# Designing a minibinder against an FAD:protein FMN transferase

This site on an FAD:protein FMN transferase from Streptomycetaceae mixes exposed strand edges, nonpolar patches and charged side chains. A binder must pair with the backbone and cover the greasy surfaces without stranding a charge. All structures and outcomes here are computed, and none has been measured.

Target sequence: MLRHAEPVMGTVFSIAVRDPGPGTAAALERIAERLHRIDAVFSTYRPDSDISRLDRGELVLDDCDPEVRAVLAACRDVAAETDGHFSERPGGRLDPSGWVKGWAVEQAAGLLRSSGARQYCVSGGGDVQTAGGPWRIGIADPRQPGLLAAVLAGDDLA

Starting binder, 66 residues: MLKLELYNSKGEYVKELKPDEERETKNGRIVKRYTFENDVGEMSLLLLIPRFSKNEARISIFPKLS

A model of the two together, with the target as the first chain:
């Protein structure tokens, strides 16, 4: 098993590959580059990000990285679809930073899959994507740090 | 299929949890809510799964909501 941790986007992205092959190391490098690119474009705490400059009116959408338009459209769609199911979010609104992290996990998983990996787990913040299995993902008790409250066990059903 | 297994504070398996609520959203996501108790108190967990992908999940766990 090959493991990698990438600190980025205010969290740590954790990657585990059970079936590493000749392309796995290169895929991990591409994932790291991709994650840092996403941070550079979408970070709300970086004053030079496209999102920050767009918010200040210093850019228009046509001048941003092309993915900004796609991400903002996706955020609107998800907000419309899941309003009732995300009632635990303050204000009922989708946090764009939270969506971007999940989107980043999906892209990292895609790069692993394209490299030929079929047994992997990618997580970032509260988002996880796996392939193969079984996977056992420990969920810490929020009231007792360091203690396990539950395990999410994933059987590959496809 | 994803399943949720409850563990106690000693790290011992207790049981598989069943969702209190399960539904499909219009965009094909499956939402499962679990309520369970451990040594600290009652907790809730939301599990969000794309219907077309059985290996993806978003997880949120928190103390019992009032």
């Amino acid at each position: 098993m090959l493991r990698h941790a990438e600190p980025v986007m205010g969290t740590v992205f954790s990657i585990a590959v059970r079936d590493p092959g000749p392309g796995t190391a290169a895929a991990l490098e591409r994932i790291a580059e991709r994650l840092h690119r996403i941070d550079a474009v979408f970070s709300t705490y970086r004053p030079d990000s496209d999102i920050s400059r767009l918010d200040r009116g210093e850019l228009v959408l046509d001048d941003c990285d092309p993915e900004v338009r796609a991400v903002l459209a996706a955020c609107r769609d998800v907000a419309a679809e899941t309003d009732g199911h995300f009632s635990e979010r303050p204000g009922g609104r989708l946090d764009p930073s939270g969506w971007v992290k999940g989107w980043a996990v999906e892209q990292a998983a895609g790069l692993l899959r394209s490299s030929g990996a079929r047994q992997y787990c990618v997580s970032g913040g509260g988002d996880v994507q796996t392939a193969g299995g079984p996977w056992r993902i420990g969920i810490a008790d929020p009231r007792q740090p360091g203690l396990l409250a539950a395990v999410l066990a994933g059987d590959d059903l496809a | 299929m994803l399943k949720l297994e409850l563990y106690n504070s000693k790290g011992e398996y207790v049981k598989e949890l069943k969702p209190d609520e399960e539904r499909e959203t219009k965009n094909g996501r499956i939402v499962k809510r679990y309520t369970f108790e451990n040594d600290v108190g009652e907790m809730s967990l939301l599990l969000l799964i794309p219907r077309f992908s059985k290996n993806e999940a978003r997880i949120s766990i928190f103390p019992k909501l009032s």

Each round mutates the binder's parent sequence, the best design so far.

## Round 1

What follows from Leu4 to Gly with Tyr7 to Glu? In the first strand, Leu4 rests on target Ala150 and Leu152, while Tyr7 hydrogen-bonds to Arg136 and touches Leu148 and Val151.

Prediction: Binding is essentially unchanged, and the parent stays. Gly4 only grazes the target and Glu7 keeps just Val151. New salt bridges from binder Arg23 and Arg29 to target Asp83 and Glu81 may compensate.

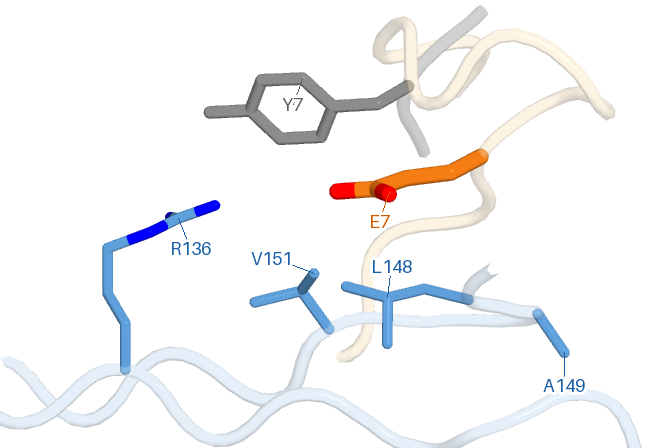
Tyr7 to Glu near target Arg136 and Val151, with the old side chain gray, the new one orange and target residues blue. Here and below, any dashes link polar atoms that lie close in one sampled model; some don't hold up in repeat predictions, and the text doesn't count them.

## Round 2

How do Leu2 to Ile and Arg23 to Tyr fare? Loop residue Leu2 touches target Gly154; strand residue Arg23 has no lasting partner.

Prediction: The pair is neutral and is set aside. Ile2 reaches target Leu152, and Tyr23 hydrogen-bonds to the Glu81 backbone, without evident benefit.

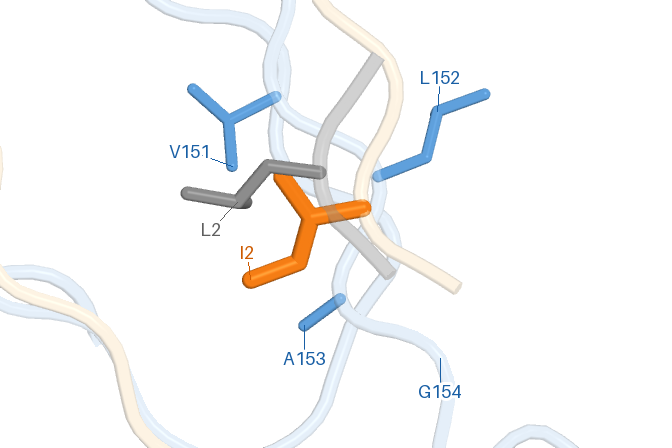
Leu2 to Ile beside target Leu152 and Gly154.

## Round 3

What about Leu4 to Phe with Leu46 to Gln? Leu4 covers target Ala150 and Leu152; Leu46, in the fifth strand, makes no steady contact.

Prediction: Binding holds level, so the parent remains. Phe4 retains Leu152 and Gln46 finds no partner, suggesting little interface is added.

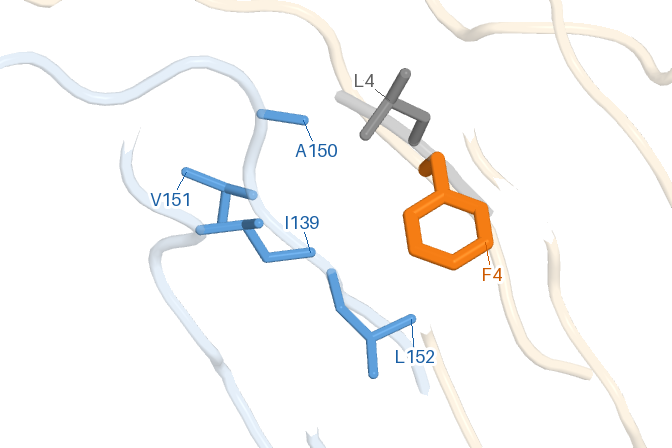
Leu4 to Phe near target Ala150 and Leu152.

## Round 4

Do Leu2 to Met and Asn27 to His matter? Leu2 meets target Gly154, while loop residue Asn27 has no stable contact.

Prediction: They make little difference and are dropped. Met2 reaches target Leu157 and His27 stays unengaged. Binder Glu56 gains target Arg113, perhaps offsetting lost packing on Leu152 and backbone pairing with Val151.

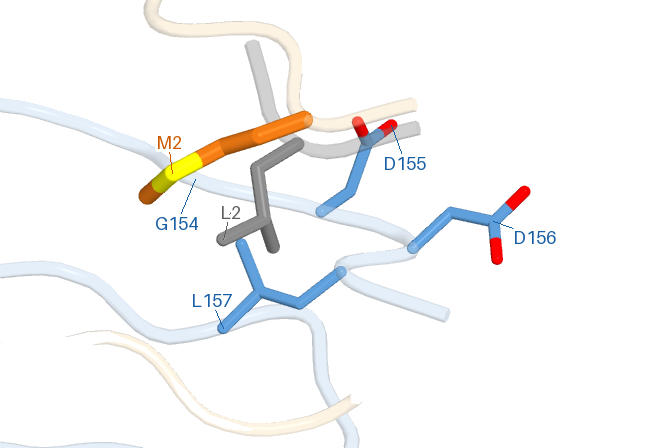
Leu2 to Met near target Gly154 and Leu157, with the old binder overlaid on the new pose.

## Round 5

What happens with Ile59 to Lys and Ile61 to Met? Both lie in the sixth strand, Ile59 against target Val128, Ile139 and Leu152, and Ile61 against Ile139 and Pro142.

Prediction: The pair is predicted to impair binding and is rejected. The binder cannot be placed reliably. Burying lysine's charge in a nonpolar patch is a plausible cause, though Met61 may contribute.

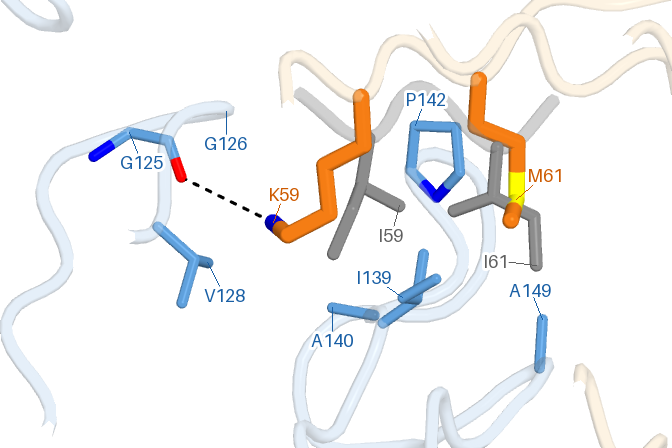
Ile59 to Lys and Ile61 to Met near target Val128, Ile139 and Pro142.

## Round 6

What does Leu6 to Glu do alone? This first-strand leucine only brushes target Ala149.

Prediction: It is predicted to improve binding greatly and enters the parent. Glu6 merely skims Ala149 and Ala150, so its own contacts do not explain the gain. The effect may be indirect: binder Met1 and Leu2 gain backbone hydrogen bonds to target Asp156, and Arg23 pairs with Asp83.

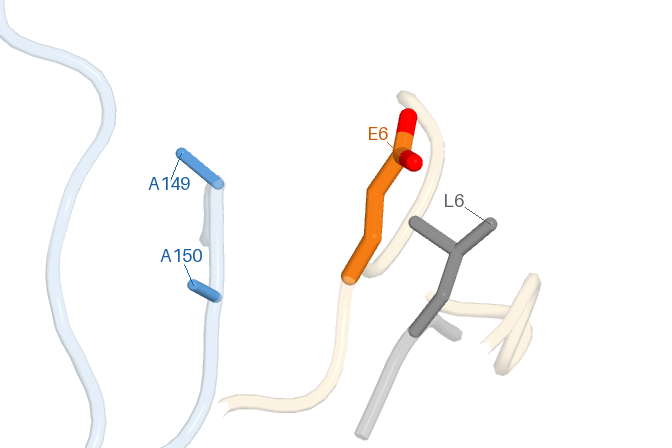
Leu6 to Glu beside target Ala149 and Ala150.

## Round 7

How do Val40 to Leu and Met43 to Leu compare? Loop residue Val40 lies against target Arg143 and Gln144; fifth-strand Met43 now touches Ala149.

Prediction: Together they are predicted to improve binding, and both are kept. Leu40 contacts target Asp141 and Arg143, and Leu43 rests on Pro142. Binder residues 40 and 41 also form backbone hydrogen bonds with Arg143. The pair probably seats the binder better against this target loop.

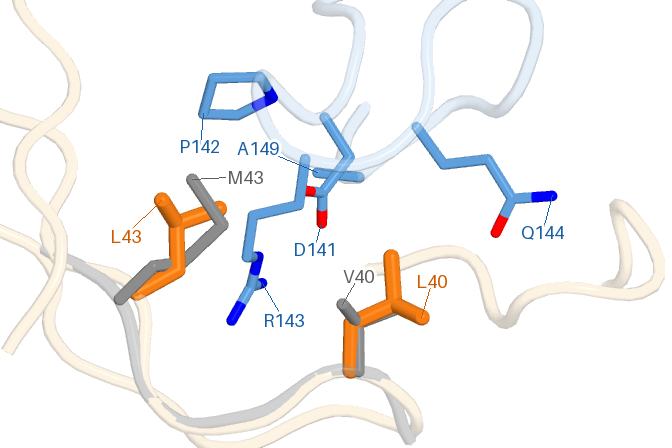
Val40 to Leu and Met43 to Leu near target Asp141, Pro142 and Arg143.

## Round 8

What comes of Pro50 to Lys with Asn55 to Thr? Fifth-strand Pro50 lacks a steady partner; loop residue Asn55 pairs backbones with target Gly132.

Prediction: This combination is predicted to improve binding and becomes the parent. Thr55 keeps the pairing, Lys50 forms a salt bridge with target Glu106, and binder Phe52 settles on Glu106 and Gln129. Removing proline, which lacks a backbone NH, may regularize the strand, but neither mutation is isolated.

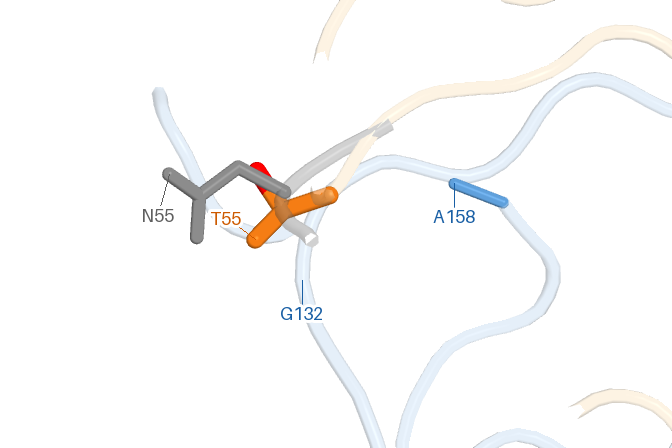
Asn55 to Thr near target Gly132 and Ala158.

## Round 9

What of Phe52 to Asn with Ile61 to Tyr? Phe52 covers target Glu106 and Gln129; Ile61 touches Ile139 and pairs backbones with Gly126.

Prediction: These mutations are predicted to impair binding and are discarded. Tyr61 keeps those contacts and hydrogen-bonds to the target Gly125 backbone, but Asn52 scarcely reaches Gln129. Lost aromatic packing or tyrosine's bulk could be responsible.

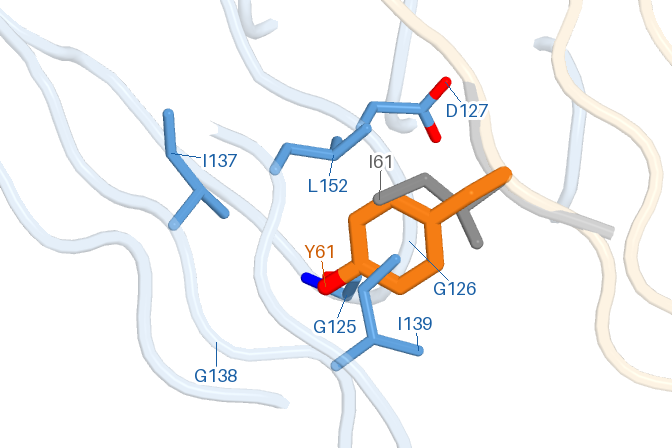
Ile61 to Tyr near target Gly125, Gly126 and Ile139.

## Round 10

How does Glu6 to Trp fare? Glu6 lightly touches target Ala149 and Ala150.

Prediction: Binding is comparable, and Glu6 stays. Trp6 only brushes Ala149. With such different residues performing alike, round 6 probably owes more to removing leucine than to adding charge.

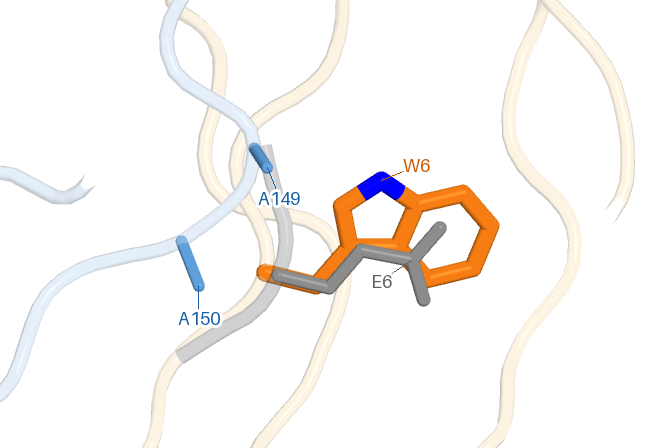
Glu6 to Trp beside target Ala149 and Ala150.

## Round 11

What follows from Lys50 to Phe? Lys50 forms a salt bridge with target Glu106.

Prediction: No clear change results, so lysine remains. Phe50 rests on target Trp99, suggesting that aromatic packing can substitute for the ion pair.

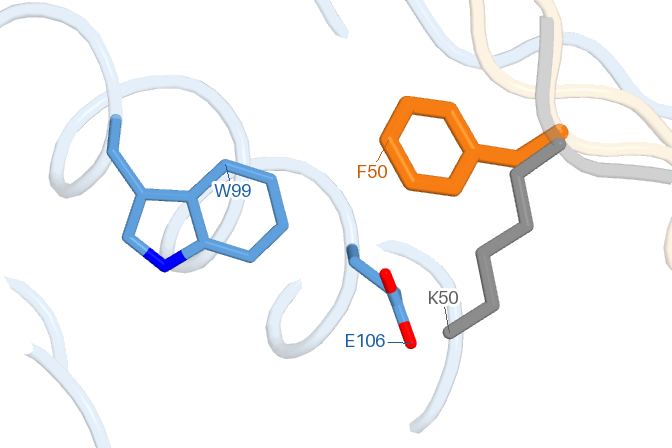
Lys50 to Phe near target Trp99 and Glu106.

## Round 12

What about Leu40 to Lys with Thr55 to Asn? Leu40 lies along target Asp141, Arg143 and Gln144; Thr55 pairs with Gly132.

Prediction: The variant matches the parent without replacing it. Lys40 still meets Arg143 and hydrogen-bonds to Gln144. Both positions keep their backbone hydrogen bonds, which may explain the tolerance.

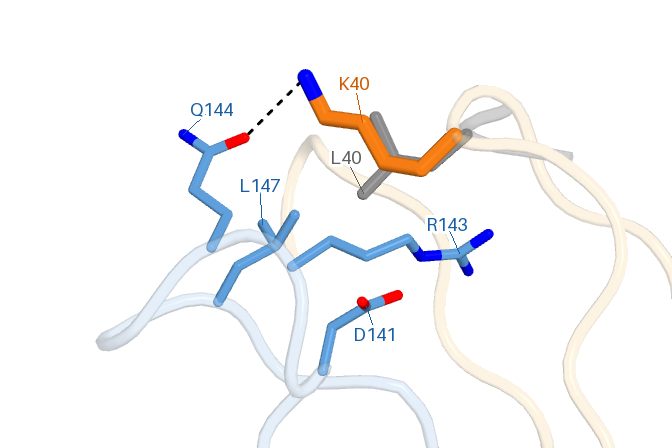
Leu40 to Lys near target Arg143 and Gln144.

## Round 13

What do Lys50 to Glu and Glu56 to Asp do? Lys50 pairs with target Glu106. Sixth-strand Glu56 forms a salt bridge with Arg113, hydrogen-bonds to Tyr120 and Gln129, and touches Ala131.

Prediction: They are predicted to impair binding, so the parent stands. Glu50 brings negative charge close to Glu106, while the shorter Asp56 keeps Arg113 but loses Tyr120 and Gln129. Repulsion and insufficient reach may both contribute.

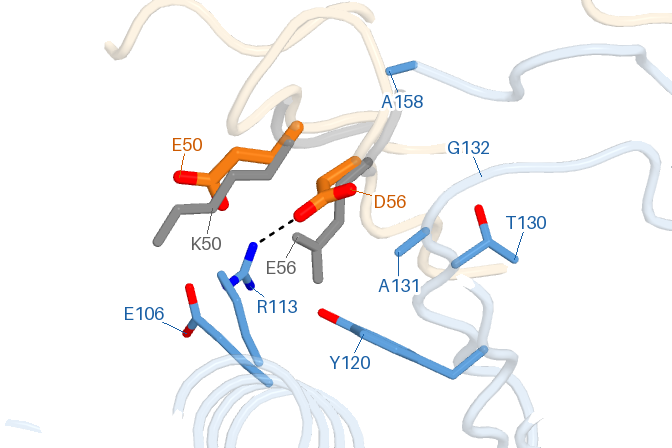
Lys50 to Glu and Glu56 to Asp near target Glu106, Arg113 and Tyr120.

## Round 14

Do Thr55 to Asp and Ala57 to Leu matter? Their backbones pair with target Gly132 and Thr130, respectively, and Ala57 touches Ala158.

Prediction: The effect is neutral, and neither is adopted. Both pairings persist. Leu57 reaches target Asp156 and Leu157, but binder Ile59 loses Leu157, so packing may simply be redistributed.

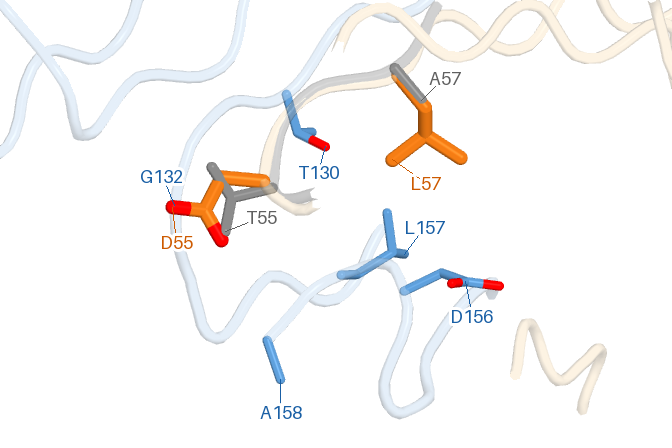
Thr55 to Asp and Ala57 to Leu near target Thr130, Gly132 and Leu157.

## Round 15

What happens with Tyr7 to Gln and Arg58 to Ser? Tyr7 hydrogen-bonds to target Arg136 and touches Val151. Sixth-strand Arg58 forms salt bridges with Glu106 and Asp127 and contacts Trp99, Gly102 and Gln129.

Prediction: The pair is predicted to impair binding and is not kept. Gln7 loses Arg136, and Ser58 retains only Gln129. Losing arginine's network is the likelier cause, since round 1 tolerates replacing Tyr7, albeit in another background.

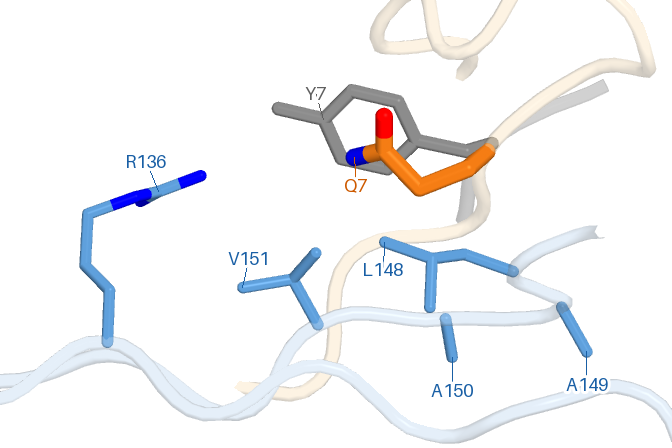
Tyr7 to Gln near target Arg136 and Val151.

## Round 16

What does Leu4 to Phe do alone? Leu4 still covers target Ala150 and Leu152.

Prediction: Binding is about the same, and leucine stays. Phe4 touches the same residues, so extra bulk apparently adds little.

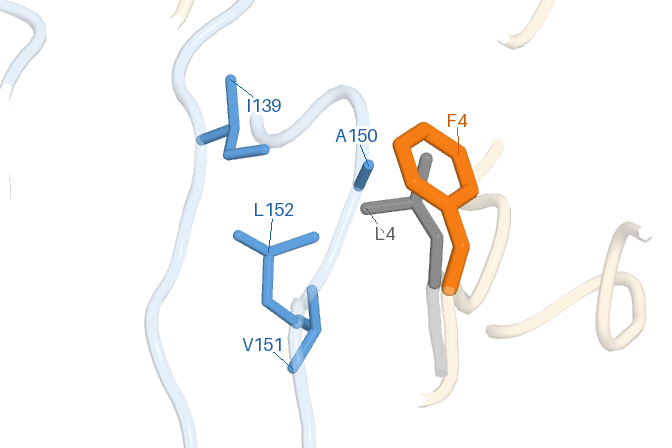
Leu4 to Phe against target Ala150 and Leu152.

## What this target asks of a binder

The best design, from round 8, carries Leu6 to Glu, Val40 to Leu, Met43 to Leu, Pro50 to Lys and Asn55 to Thr. It is predicted to bind far better than the start.

Final sequence: MLKLEEYNSKGEYVKELKPDEERETKNGRIVKRYTFENDLGELSLLLLIKRFSKTEARISIFPKLS

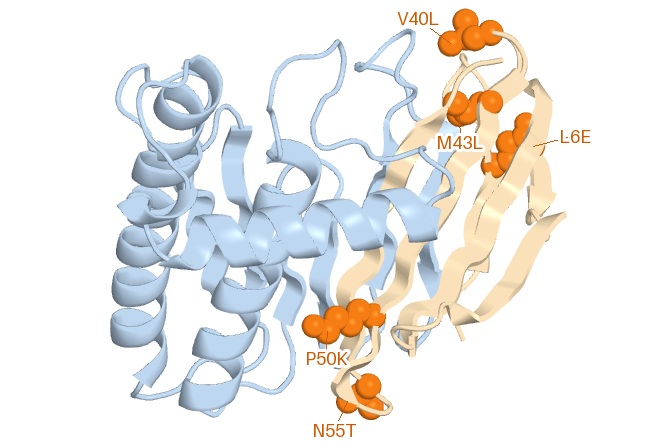
The final complex, with the target pale blue, the binder pale orange and side chains differing from the start as orange spheres.

The predictions favor backbone pairing along two target edges: binder residues 3, 5 and 7 with Ala153, Val151 and Ala149, and residues 55, 57, 59 and 61 with Gly132, Thr130, Val128 and Gly126.

They also favor nonpolar Ile59 and Ile61 over target Leu152 and Ile139, aromatic Phe52 over Gln129, and long, charged Arg58 and Glu56, reaching target Glu106 and Asp127 or Arg113 and Tyr120. This evidence comes from paired mutations, so individual contributions remain uncertain. Binder Leu40 and Leu43 together suit the target loop around Pro142.

Binder position 50 accepts lysine or phenylalanine, position 6 does better with glutamate or tryptophan than leucine, and positions 2, 4 and 55 appear tolerant. The predictions argue against charge at 59, an acid at 50 facing target Glu106, and shorter side chains at 52, 56 and 58.